The target was a DUF3263 domain-containing protein from Microbacteriaceae.

Target sequence: MHVAQPSAKAAHDDLTELEAALLEFEELHPAHSLAKADALRDRFGMSPARYYQTLGILIESSAALRAHPLLVGRLRRTRDERRLRRRGDGSRATQ

Starting antibody Fv, numbered sequentially along each chain (H:, heavy; L:, light; target residues are unprefixed): VH: DVQLVESGGGLVQPGGSRKLSCAASGFTFSSYEMHWVRQAPEKGLEWVAYISKDGSQKYYADTVKGRFTISRDNPKNTLFLQMTSLRSEDTAMYYCAREQEGGLGMTGIFDVWGAGTTVTVSS VL: DIQLTQSPASLAVSLGQRVTISCRASESLTLSGLSSLQWYQQKPGQPPKLLIYAASLLQSGVPARFSGSGSGTDFSLNIHPVEEDDIAMYFCQQSQKDPFTFGGGTKLEIK

Computed backbone of the complex, before any changes:
């Protein structure tokens, strides 16, 4: 189930080629670093700022969840944990 | 192009009231969370208040809780700070600030600031 | 509240030199490899200007001679080479936890 399913990557209704490549890139380079920033520029012509904003939108799609269920699930949990930590009292968790 | 312009500052006596405005232009105001941040020489930069995109959530620094009210009028692209029971400690330059989302839950990034408006509380 | 301690409080350097400004947090700002730490520049009579967010991500339009590094509780802003336009105050700011807090600032002057 966690294996990228070929039909989702080949299916145009799901992810674009760029979107699929970004998710595969995140699978391989989860930690931010100077090397990751250089790779984003060299491979995608993309600043890290644009990358993380794009990735943040992308993980909301059902196509991304179908193609990379463990990665997308993990990124959504990290997003939620950052939002919870911001408040420091857990009040956002009840929304 | 993107701009925030504060107004409504000035001299006020202790215990007085003042309402600050922040006019936004060059971006979709209702798509951004907004903040007030103030700066006084002896206290530096201090976050004051937050308001969500639709105005339904508001949070305040302990130093102003119960005295200040943040609000927004999205059709008019305007942010407000109603200040009451003003103290000498409230003397500062007041900035409105736009929050940028950084993706993956990264927030609290102030990417656009107004030029500020000064509130001076003195007897 | 998370306290941010900047050092030095002020410094003066020659044009073309490297400047390193330190920011230390009272608790970790890092989650999943990204840190909720920003750097701002403030010139006299102006509002703060965002330089760096998430410890190391350069804001659009900011020259590459500015860079940020660090994780956990220890962070740095680096300026190399220093130019005359860099005369300013520099502030770190955390957004890990409410209330957001700022460092006390570092004044940069050119000799």
């Amino acid at each position: 189930m966690h294996v990228a399913q070929p039909s989702a990557k080949a299916a145009h209704d799901d992810l674009t080629e760029l979107e699929a490549a970004l998710l595969e890139f995140e699978e391989l380079h989860p930690a931010h670093s100077l090397a990751k920033a250089d790779a984003l520029r060299d491979r995608f012509g993309m600043s890290p700022a644009r990358y993380y904003q794009t990735l943040g939108i992308l993980i909301e799609s059902s196509a991304a969840l179908r193609a990379h269920p463990l990665l997308v699930g993990r990124l959504r949990r990290t997003r939620d944990e950052r939002r919870l930590r911001r408040r420091g009292d857990g009040s956002r968790a009840t929304q | 192009d993107v701009q925030l312009v504060e107004s409504g500052g000035g001299l006020v006596q202790p215990g007085g009231s003042r309402k600050l405005s922040c006019a936004a232009s060059g971006f979709t105001f209702s798509s951004y969370e907004m903040h007030w941040v103030r700066q006084a020489p002896e206290k530096g930069l201090e976050w004051v208040a937050y308001i969500s995109k639709d105005g339904s959530q508001k949070y305040y620094a302990d130093t102003v809780k119960g005295r200040f009210t943040i609000s927004r009028d999205n059709p008019k692209n305007t942010l407000f700070l109603q200040m009451t029971s003003l103290r000498s400690e409230d003397t500062a330059m007041y900035y409105c600030a736009r929050e940028q989302e950084g993706g993956l839950g990264m927030t609290g990034i102030f990417d656009v600031w107004g030029a500020g408006t000064t509130v001076t509380v003195s007897s | 509240d998370i306290q941010l301690t900047q050092s030095p409080a002020s410094l003066a350097v020659s044009l073309g030199q490297r400047v390193t400004i330190s920011c230390r947090a009272s608790e970790s700002l890092t989650l999943s490899g990204l840190s909720s730490l920003q750097w701002y520049q403030q010139k006299p009579g102006q509002p703060p200007k965002l330089l760096i967010y998430a410890a190391s991500l350069l804001q659009s339009g900011v020259p590459a001679r500015f860079s940020g590094s660090g994780s956990g509780t220890d962070f740095s802003l680096n300026i190399h080479p220093v130019e005359e336009d860099d005369i300013a105050m520099y502030f770190c700011q955390q957004s890990q936890k409410d209330p957001f807090t700022f460092g006390g600032g570092t004044k940069l002057e050119i000799k």

All structures and outcomes below were computed, and none rests on a binding measurement.

## Variant 1: L:Ser32Phe/L:Asp98Asn

In the starting design, the first baseline, L:Ser32 (CDR-L1) hydrogen-bonded to Thr78. L:Asp98 (CDR-L3) formed salt bridges with Arg86 and Arg87 and a backbone hydrogen bond with Arg86. The variant's predicted binding was weaker than the baseline's.

L:Phe32 lay against Thr78 and Glu81. L:Asn98 hydrogen-bonded to the backbone of Arg85 and Arg86 but made no salt bridges, and H:Thr107 lost its hydrogen bond to Arg86. Removing a negative charge beside these arginines was a plausible cause, although the phenylalanine may have contributed.

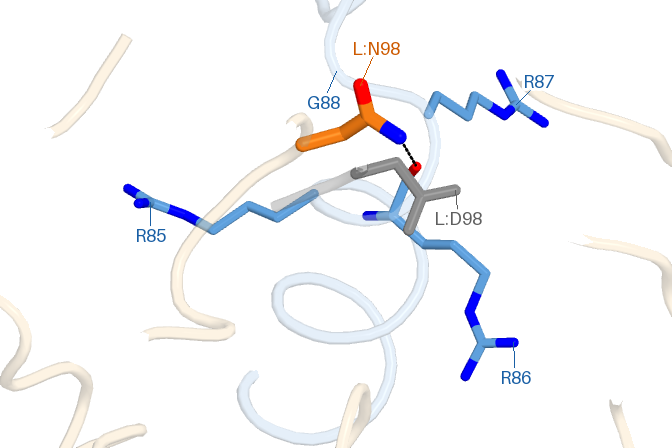
L:Asp98Asn is shown with Arg85, Arg86, Arg87 and Gly88, with the old side chain gray, the new one orange and the target blue. These views use one predicted model apiece and draw its polar contacts as dashes; the text counts only contacts that most of the models share.

## Variant 2: L:Gln96Glu

L:Gln96 (CDR-L3) made a backbone hydrogen bond with Arg86. With glutamate in its place, predicted binding rose.

L:Glu96 kept that bond, lay against Arg85 and formed a salt bridge with it. Glutamate is nearly the same shape as glutamine, so the gain probably came from the added charge. This variant became the baseline.

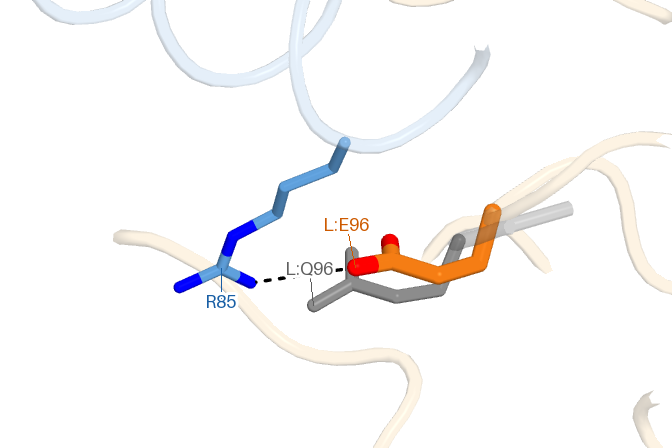
L:Gln96Glu is shown with Arg85.

## Variant 3: L:Leu57Tyr

L:Leu57 (CDR-L2) rested against Pro48 and Ala49. In terms of predicted binding, tyrosine was a large step backward.

The complex could not be modelled reliably, so no new contacts were assigned. The larger ring may not have fitted against this helix.

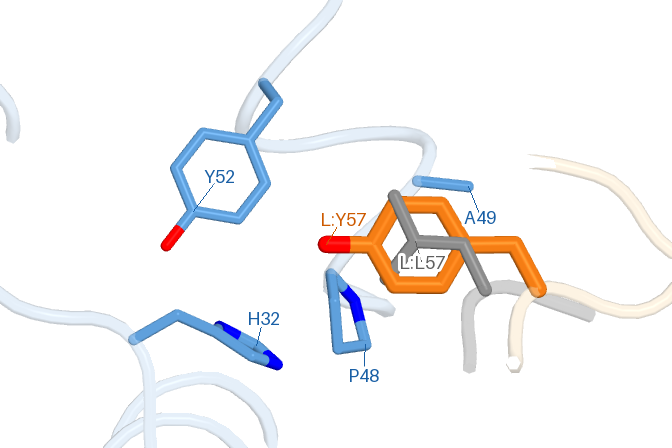
L:Leu57Tyr is shown with His32, Pro48, Ala49 and Tyr52.

## Variant 4: H:Met106Asp/L:Asp98Gln

H:Met106 (CDR-H3) contacted Tyr52 and Arg82, while L:Asp98 paired with Arg86 and Arg87. The combination was predicted to be a major downgrade to binding.

No dependable binding geometry emerged. Replacing a nonpolar contact with a charge and neutralizing L:Asp98 could each have been costly.

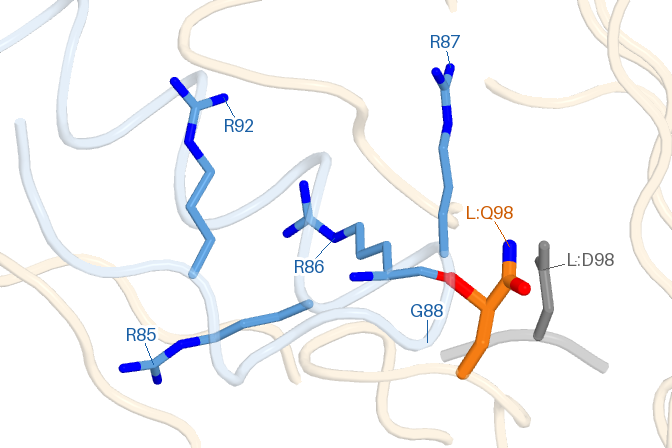
L:Asp98Gln is shown with Arg85, Arg86, Arg87, Gly88 and Arg92.

## Variant 5: H:Tyr59His/L:Leu34Gly

H:Tyr59 (CDR-H2) lay against Arg87, Arg92 and Ala93, and L:Leu34 (CDR-L1) against His32 and Tyr52. The variant showed a large loss in computed affinity.

Its placement on the target was uncertain. Both substitutions reduced side-chain surface, and glycine may also have loosened CDR-L1.

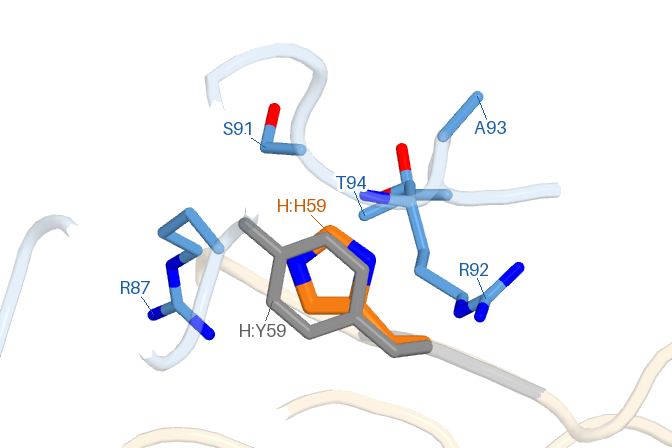
H:Tyr59His, laid onto the baseline pose, is shown with Arg87, Ser91, Arg92, Ala93 and Thr94.

## Variant 6: H:Leu104Phe/L:Leu34Ile

H:Leu104 (CDR-H3) sat among Tyr52, Leu55 and Leu75, with its backbone hydrogen-bonded to Arg82. L:Leu34 touched His32 and Tyr52. Binding was predicted to be far weaker than in the baseline.

The model gave no trustworthy arrangement. Both side chains remained hydrophobic, suggesting that size or branching mattered around Tyr52.

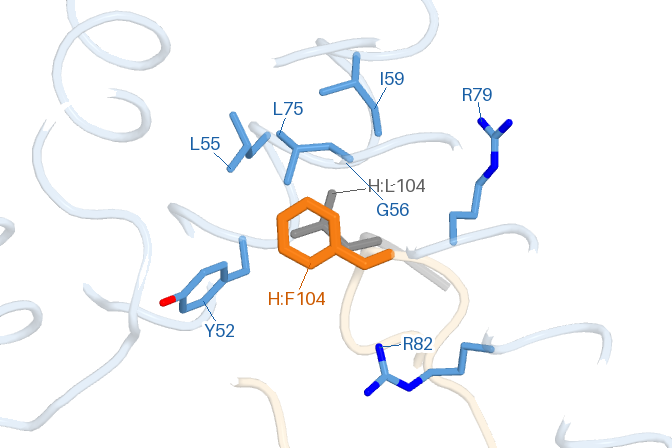
H:Leu104Phe is shown with Tyr52, Leu55, Gly56, Ile59, Leu75, Arg79 and Arg82.

## Variant 7: H:Tyr50Asp/H:Tyr59Asn

In CDR-H2, H:Tyr50 grazed Arg86 and Arg87, while H:Tyr59 covered Arg87, Arg92 and Ala93. With both replaced, predicted binding dropped sharply.

H:Asp50 formed a salt bridge with Arg86, but H:Asn59 only brushed Arg87, and H:Leu104 and H:Met106 lost contact with Tyr52. The added charge apparently could not compensate for the lost aromatic surface.

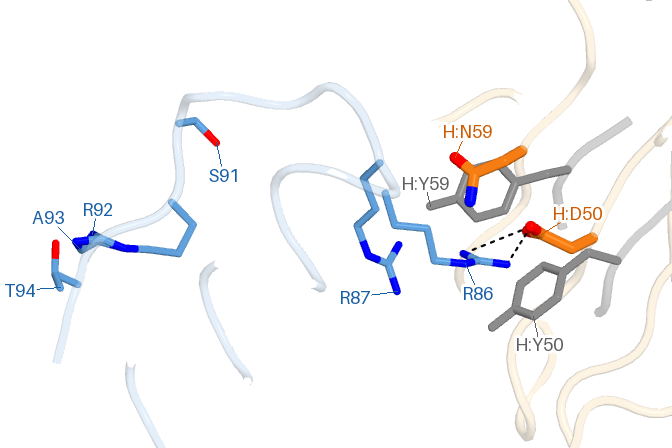
H:Tyr50Asp and H:Tyr59Asn are shown with Arg86, Arg87, Ser91, Arg92, Ala93 and Thr94.

## Variant 8: H:Met106Tyr/L:Phe100Gln

H:Met106 touched Tyr52 and Arg82, and L:Phe100 (CDR-L3) lay against Arg86. For modelled binding, the pair was a substantial setback.

H:Tyr106 contacted and hydrogen-bonded to Arg82 but did not engage Tyr52, while L:Gln100 scarcely reached Arg86. Aromatic rings associate well with arginine, so losing the phenylalanine may have mattered, as may the lost Tyr52 contact.

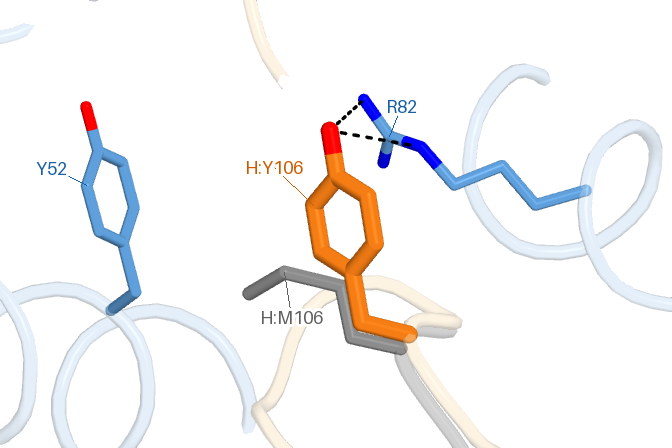
H:Met106Tyr is shown with Tyr52 and Arg82.

## Variant 9: H:Gly102Asn/L:Leu31Lys

H:Gly102 (CDR-H3) made marginal contact with Tyr52 and Gln53. L:Leu31 (CDR-L1) lay along Thr78, Glu81, Arg82 and Arg85, with a backbone hydrogen bond to Arg82. The substitutions amounted to a severe downgrade in predicted binding.

The binding mode was unresolved. Lysine may have been repelled by the arginines, or asparagine may have strained a loop shape that required glycine.

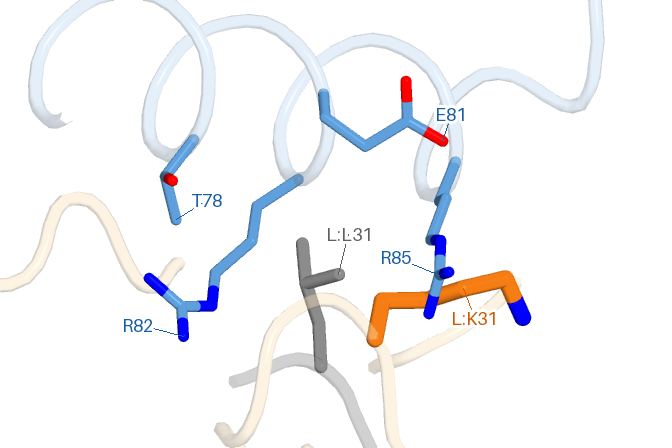
L:Leu31Lys, laid onto the baseline pose, is shown with Thr78, Glu81, Arg82 and Arg85.

## Variant 10: H:Leu104Phe/L:Ser56Lys

H:Leu104 contacted Tyr52, Leu55 and Leu75, whereas L:Ser56 (CDR-L2) only skimmed His32. The calculation gave a large loss in affinity.

H:Phe104 retained Leu55, Leu75 and the backbone bond to Arg82, and reached Ile59, but it lost Tyr52, as did H:Met106. L:Lys56 remained peripheral. Together with variant 6, this suggested that phenylalanine fitted poorly, although it was never tested alone.

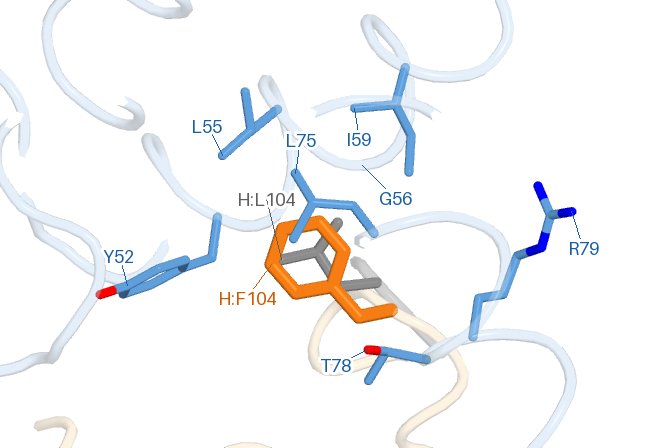
H:Leu104Phe is shown with Tyr52, Leu55, Gly56, Ile59, Leu75, Thr78 and Arg79.

## Variant 11: H:Tyr59Val/L:Tyr53Phe

H:Tyr59 contacted Arg87, Arg92 and Ala93, and the framework residue L:Tyr53 touched Ala49. The variant was expected to bind much more weakly than the baseline.

L:Phe53 kept the Ala49 contact. H:Val59 met Ser91 and Arg92 but left Arg87, and the salt bridge of H:Glu99 moved from Arg86 to Arg92. Loss of the H:Tyr59 ring may have reorganized this arginine-rich segment, though the effect was not isolated.

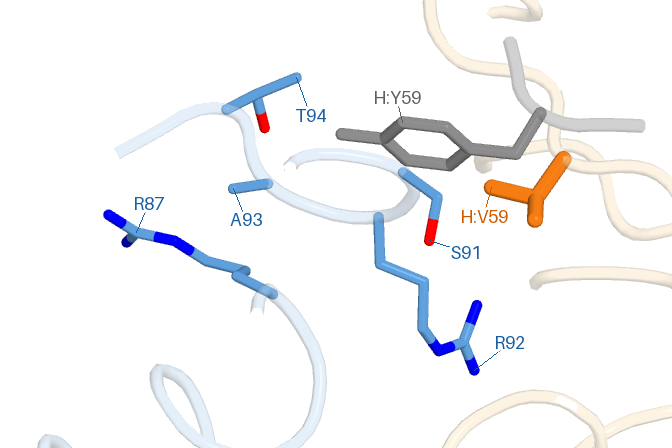
H:Tyr59Val is shown with Arg87, Ser91, Arg92, Ala93 and Thr94.

## Variant 12: H:Gln100Val/L:Asp98Glu

H:Gln100 (CDR-H3) made slight contact with Gln53, and L:Asp98 formed salt bridges with Arg86 and Arg87. Given both substitutions, predicted binding rose.

H:Val100 had no persistent target contact. L:Glu98 kept the salt bridge and backbone bond with Arg86, but not the bridge to Arg87. H:Glu101 exchanged a backbone hydrogen bond to Gln53 for a salt bridge with Arg83, and L:Leu57 gained contact with Tyr52. Unlike the amides tried at L:98, glutamate preserved the charge, but the gain may have been indirect and could not be assigned to either substitution. Both entered the baseline.

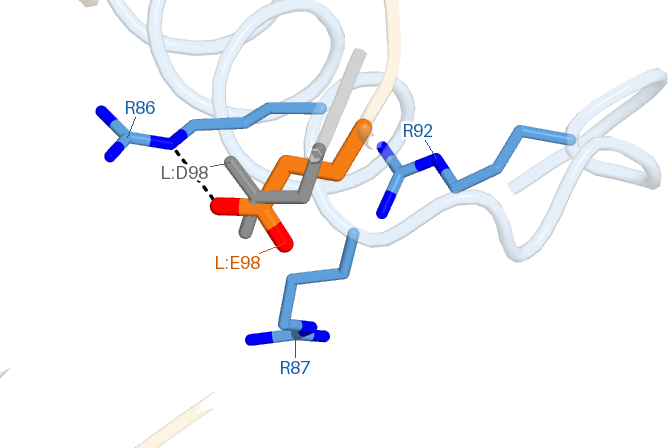
L:Asp98Glu is shown with Arg86, Arg87 and Arg92.

## Variant 13: H:Glu101Asp/L:Gly33Ser

H:Glu101 (CDR-H3) paired with Arg83, and L:Gly33 (CDR-L1) hardly reached His32. In predicted binding, the variant improved on the baseline.

H:Asp101 kept the salt bridge. L:Ser33 settled against Ala31 and His32 and hydrogen-bonded to the His32 backbone. H:Leu104 gained Ile59, while L:Leu34 lost Arg82. A small hydroxyl side chain plausibly suited the target loop, although the shorter acid may also have helped. Both substitutions were carried forward.

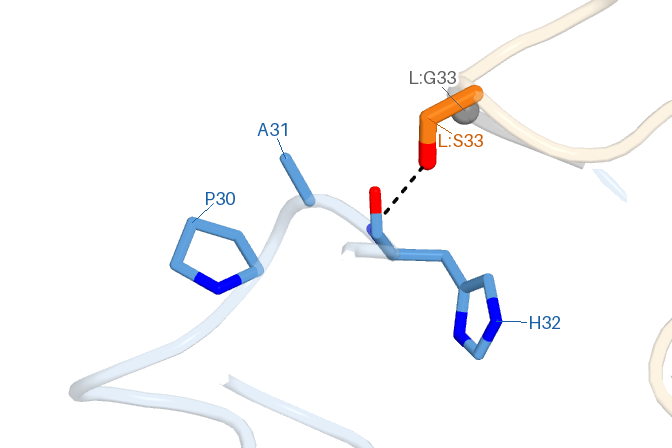
L:Gly33Ser is shown with Pro30, Ala31 and His32.

## Variant 14: H:Gly105Leu/L:Leu31Asn

H:Gly105 (CDR-H3) lightly touched Arg79 and Arg82, and L:Leu31 spanned Thr78, Glu81, Arg82 and Arg85. The pair was computed to be a large downgrade to binding.

The Fv shifted on the target. H:Leu105 contacted Tyr52, H:Leu104 lost Tyr52 and Ile59, and H:Asp101 lost Arg83. L:Asn31 retained only Arg85. Added bulk in CDR-H3, reduced nonpolar contact in CDR-L1, or both could have caused the displacement.

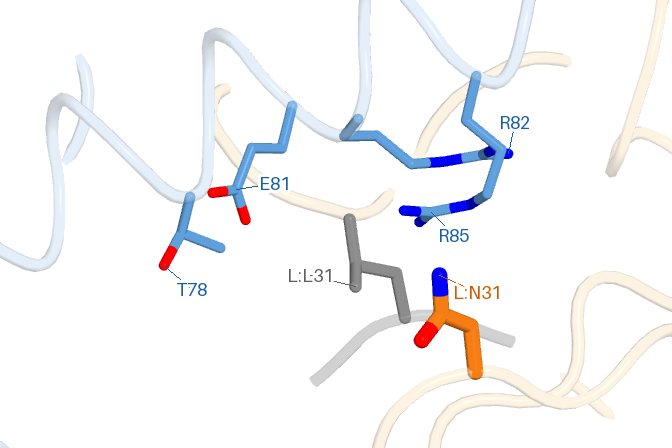
L:Leu31Asn is shown with Thr78, Glu81, Arg82 and Arg85.

## Variant 15: L:Ser33Tyr/L:Tyr53Asn

L:Ser33 contacted Ala31 and His32 and hydrogen-bonded to the latter's backbone. L:Tyr53 touched Ala49 and hydrogen-bonded to Gln53. Predicted affinity was essentially unchanged.

L:Tyr33 contacted only Ala31, L:Asn53 grazed Ala49, and L:Leu57 gained His32. The contacts did not explain why losing these hydrogen bonds cost so little. The baseline was retained.

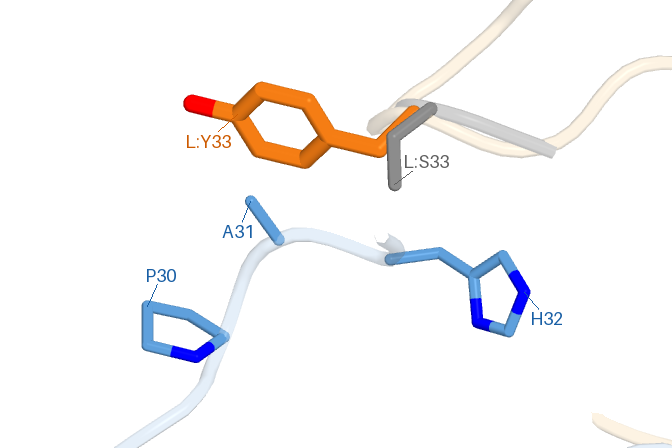
L:Ser33Tyr is shown with Pro30, Ala31 and His32.

## Final design

The best design was variant 13, carrying H:Gln100Val/H:Glu101Asp/L:Gly33Ser/L:Gln96Glu/L:Asp98Glu. It was predicted to bind far better than the starting Fv, and its interface was modelled with confidence.

Final sequence: VH: DVQLVESGGGLVQPGGSRKLSCAASGFTFSSYEMHWVRQAPEKGLEWVAYISKDGSQKYYADTVKGRFTISRDNPKNTLFLQMTSLRSEDTAMYYCAREVDGGLGMTGIFDVWGAGTTVTVSS VL: DIQLTQSPASLAVSLGQRVTISCRASESLTLSSLSSLQWYQQKPGQPPKLLIYAASLLQSGVPARFSGSGSGTDFSLNIHPVEEDDIAMYFCQQSEKEPFTFGGGTKLEIK

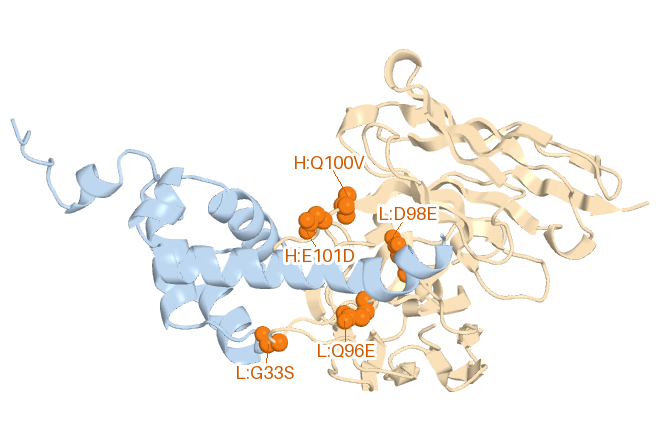
The final complex is shown with the target pale blue, the binder pale orange and side chains that differ from the start as orange spheres.

## What the predictions favored

The predictions favored acidic side chains facing the target's arginine-rich helix. In the final model, H:Asp101 paired with Arg83, L:Glu96 with Arg85, H:Glu99 with Arg86, and L:Glu98 with both Arg86 and Arg87. Only L:Gln96Glu was shown to help on its own. Aromatic rings accompanied these charges, with H:Tyr50 and H:Tyr59 against Arg87 and L:Phe100 against Arg86.

Elsewhere, they favored aliphatic side chains of the original size: H:Leu104 among Tyr52, Leu55, Ile59 and Leu75; H:Met106 against Arg82; L:Leu31 along the helix from Thr78 to Arg85; and L:Leu34 and L:Leu57 beside Tyr52. L:33 and L:53 appeared more permissive, at least when changed together.

Tyrosine at L:57 was disfavored by itself. With less certainty, because the substitutions came in pairs, the predictions argued against neutralizing L:98, removing the rings beside Arg86 and Arg87, enlarging H:Leu104, placing polar or positive residues at L:31, and replacing the glycines at H:102 and H:105.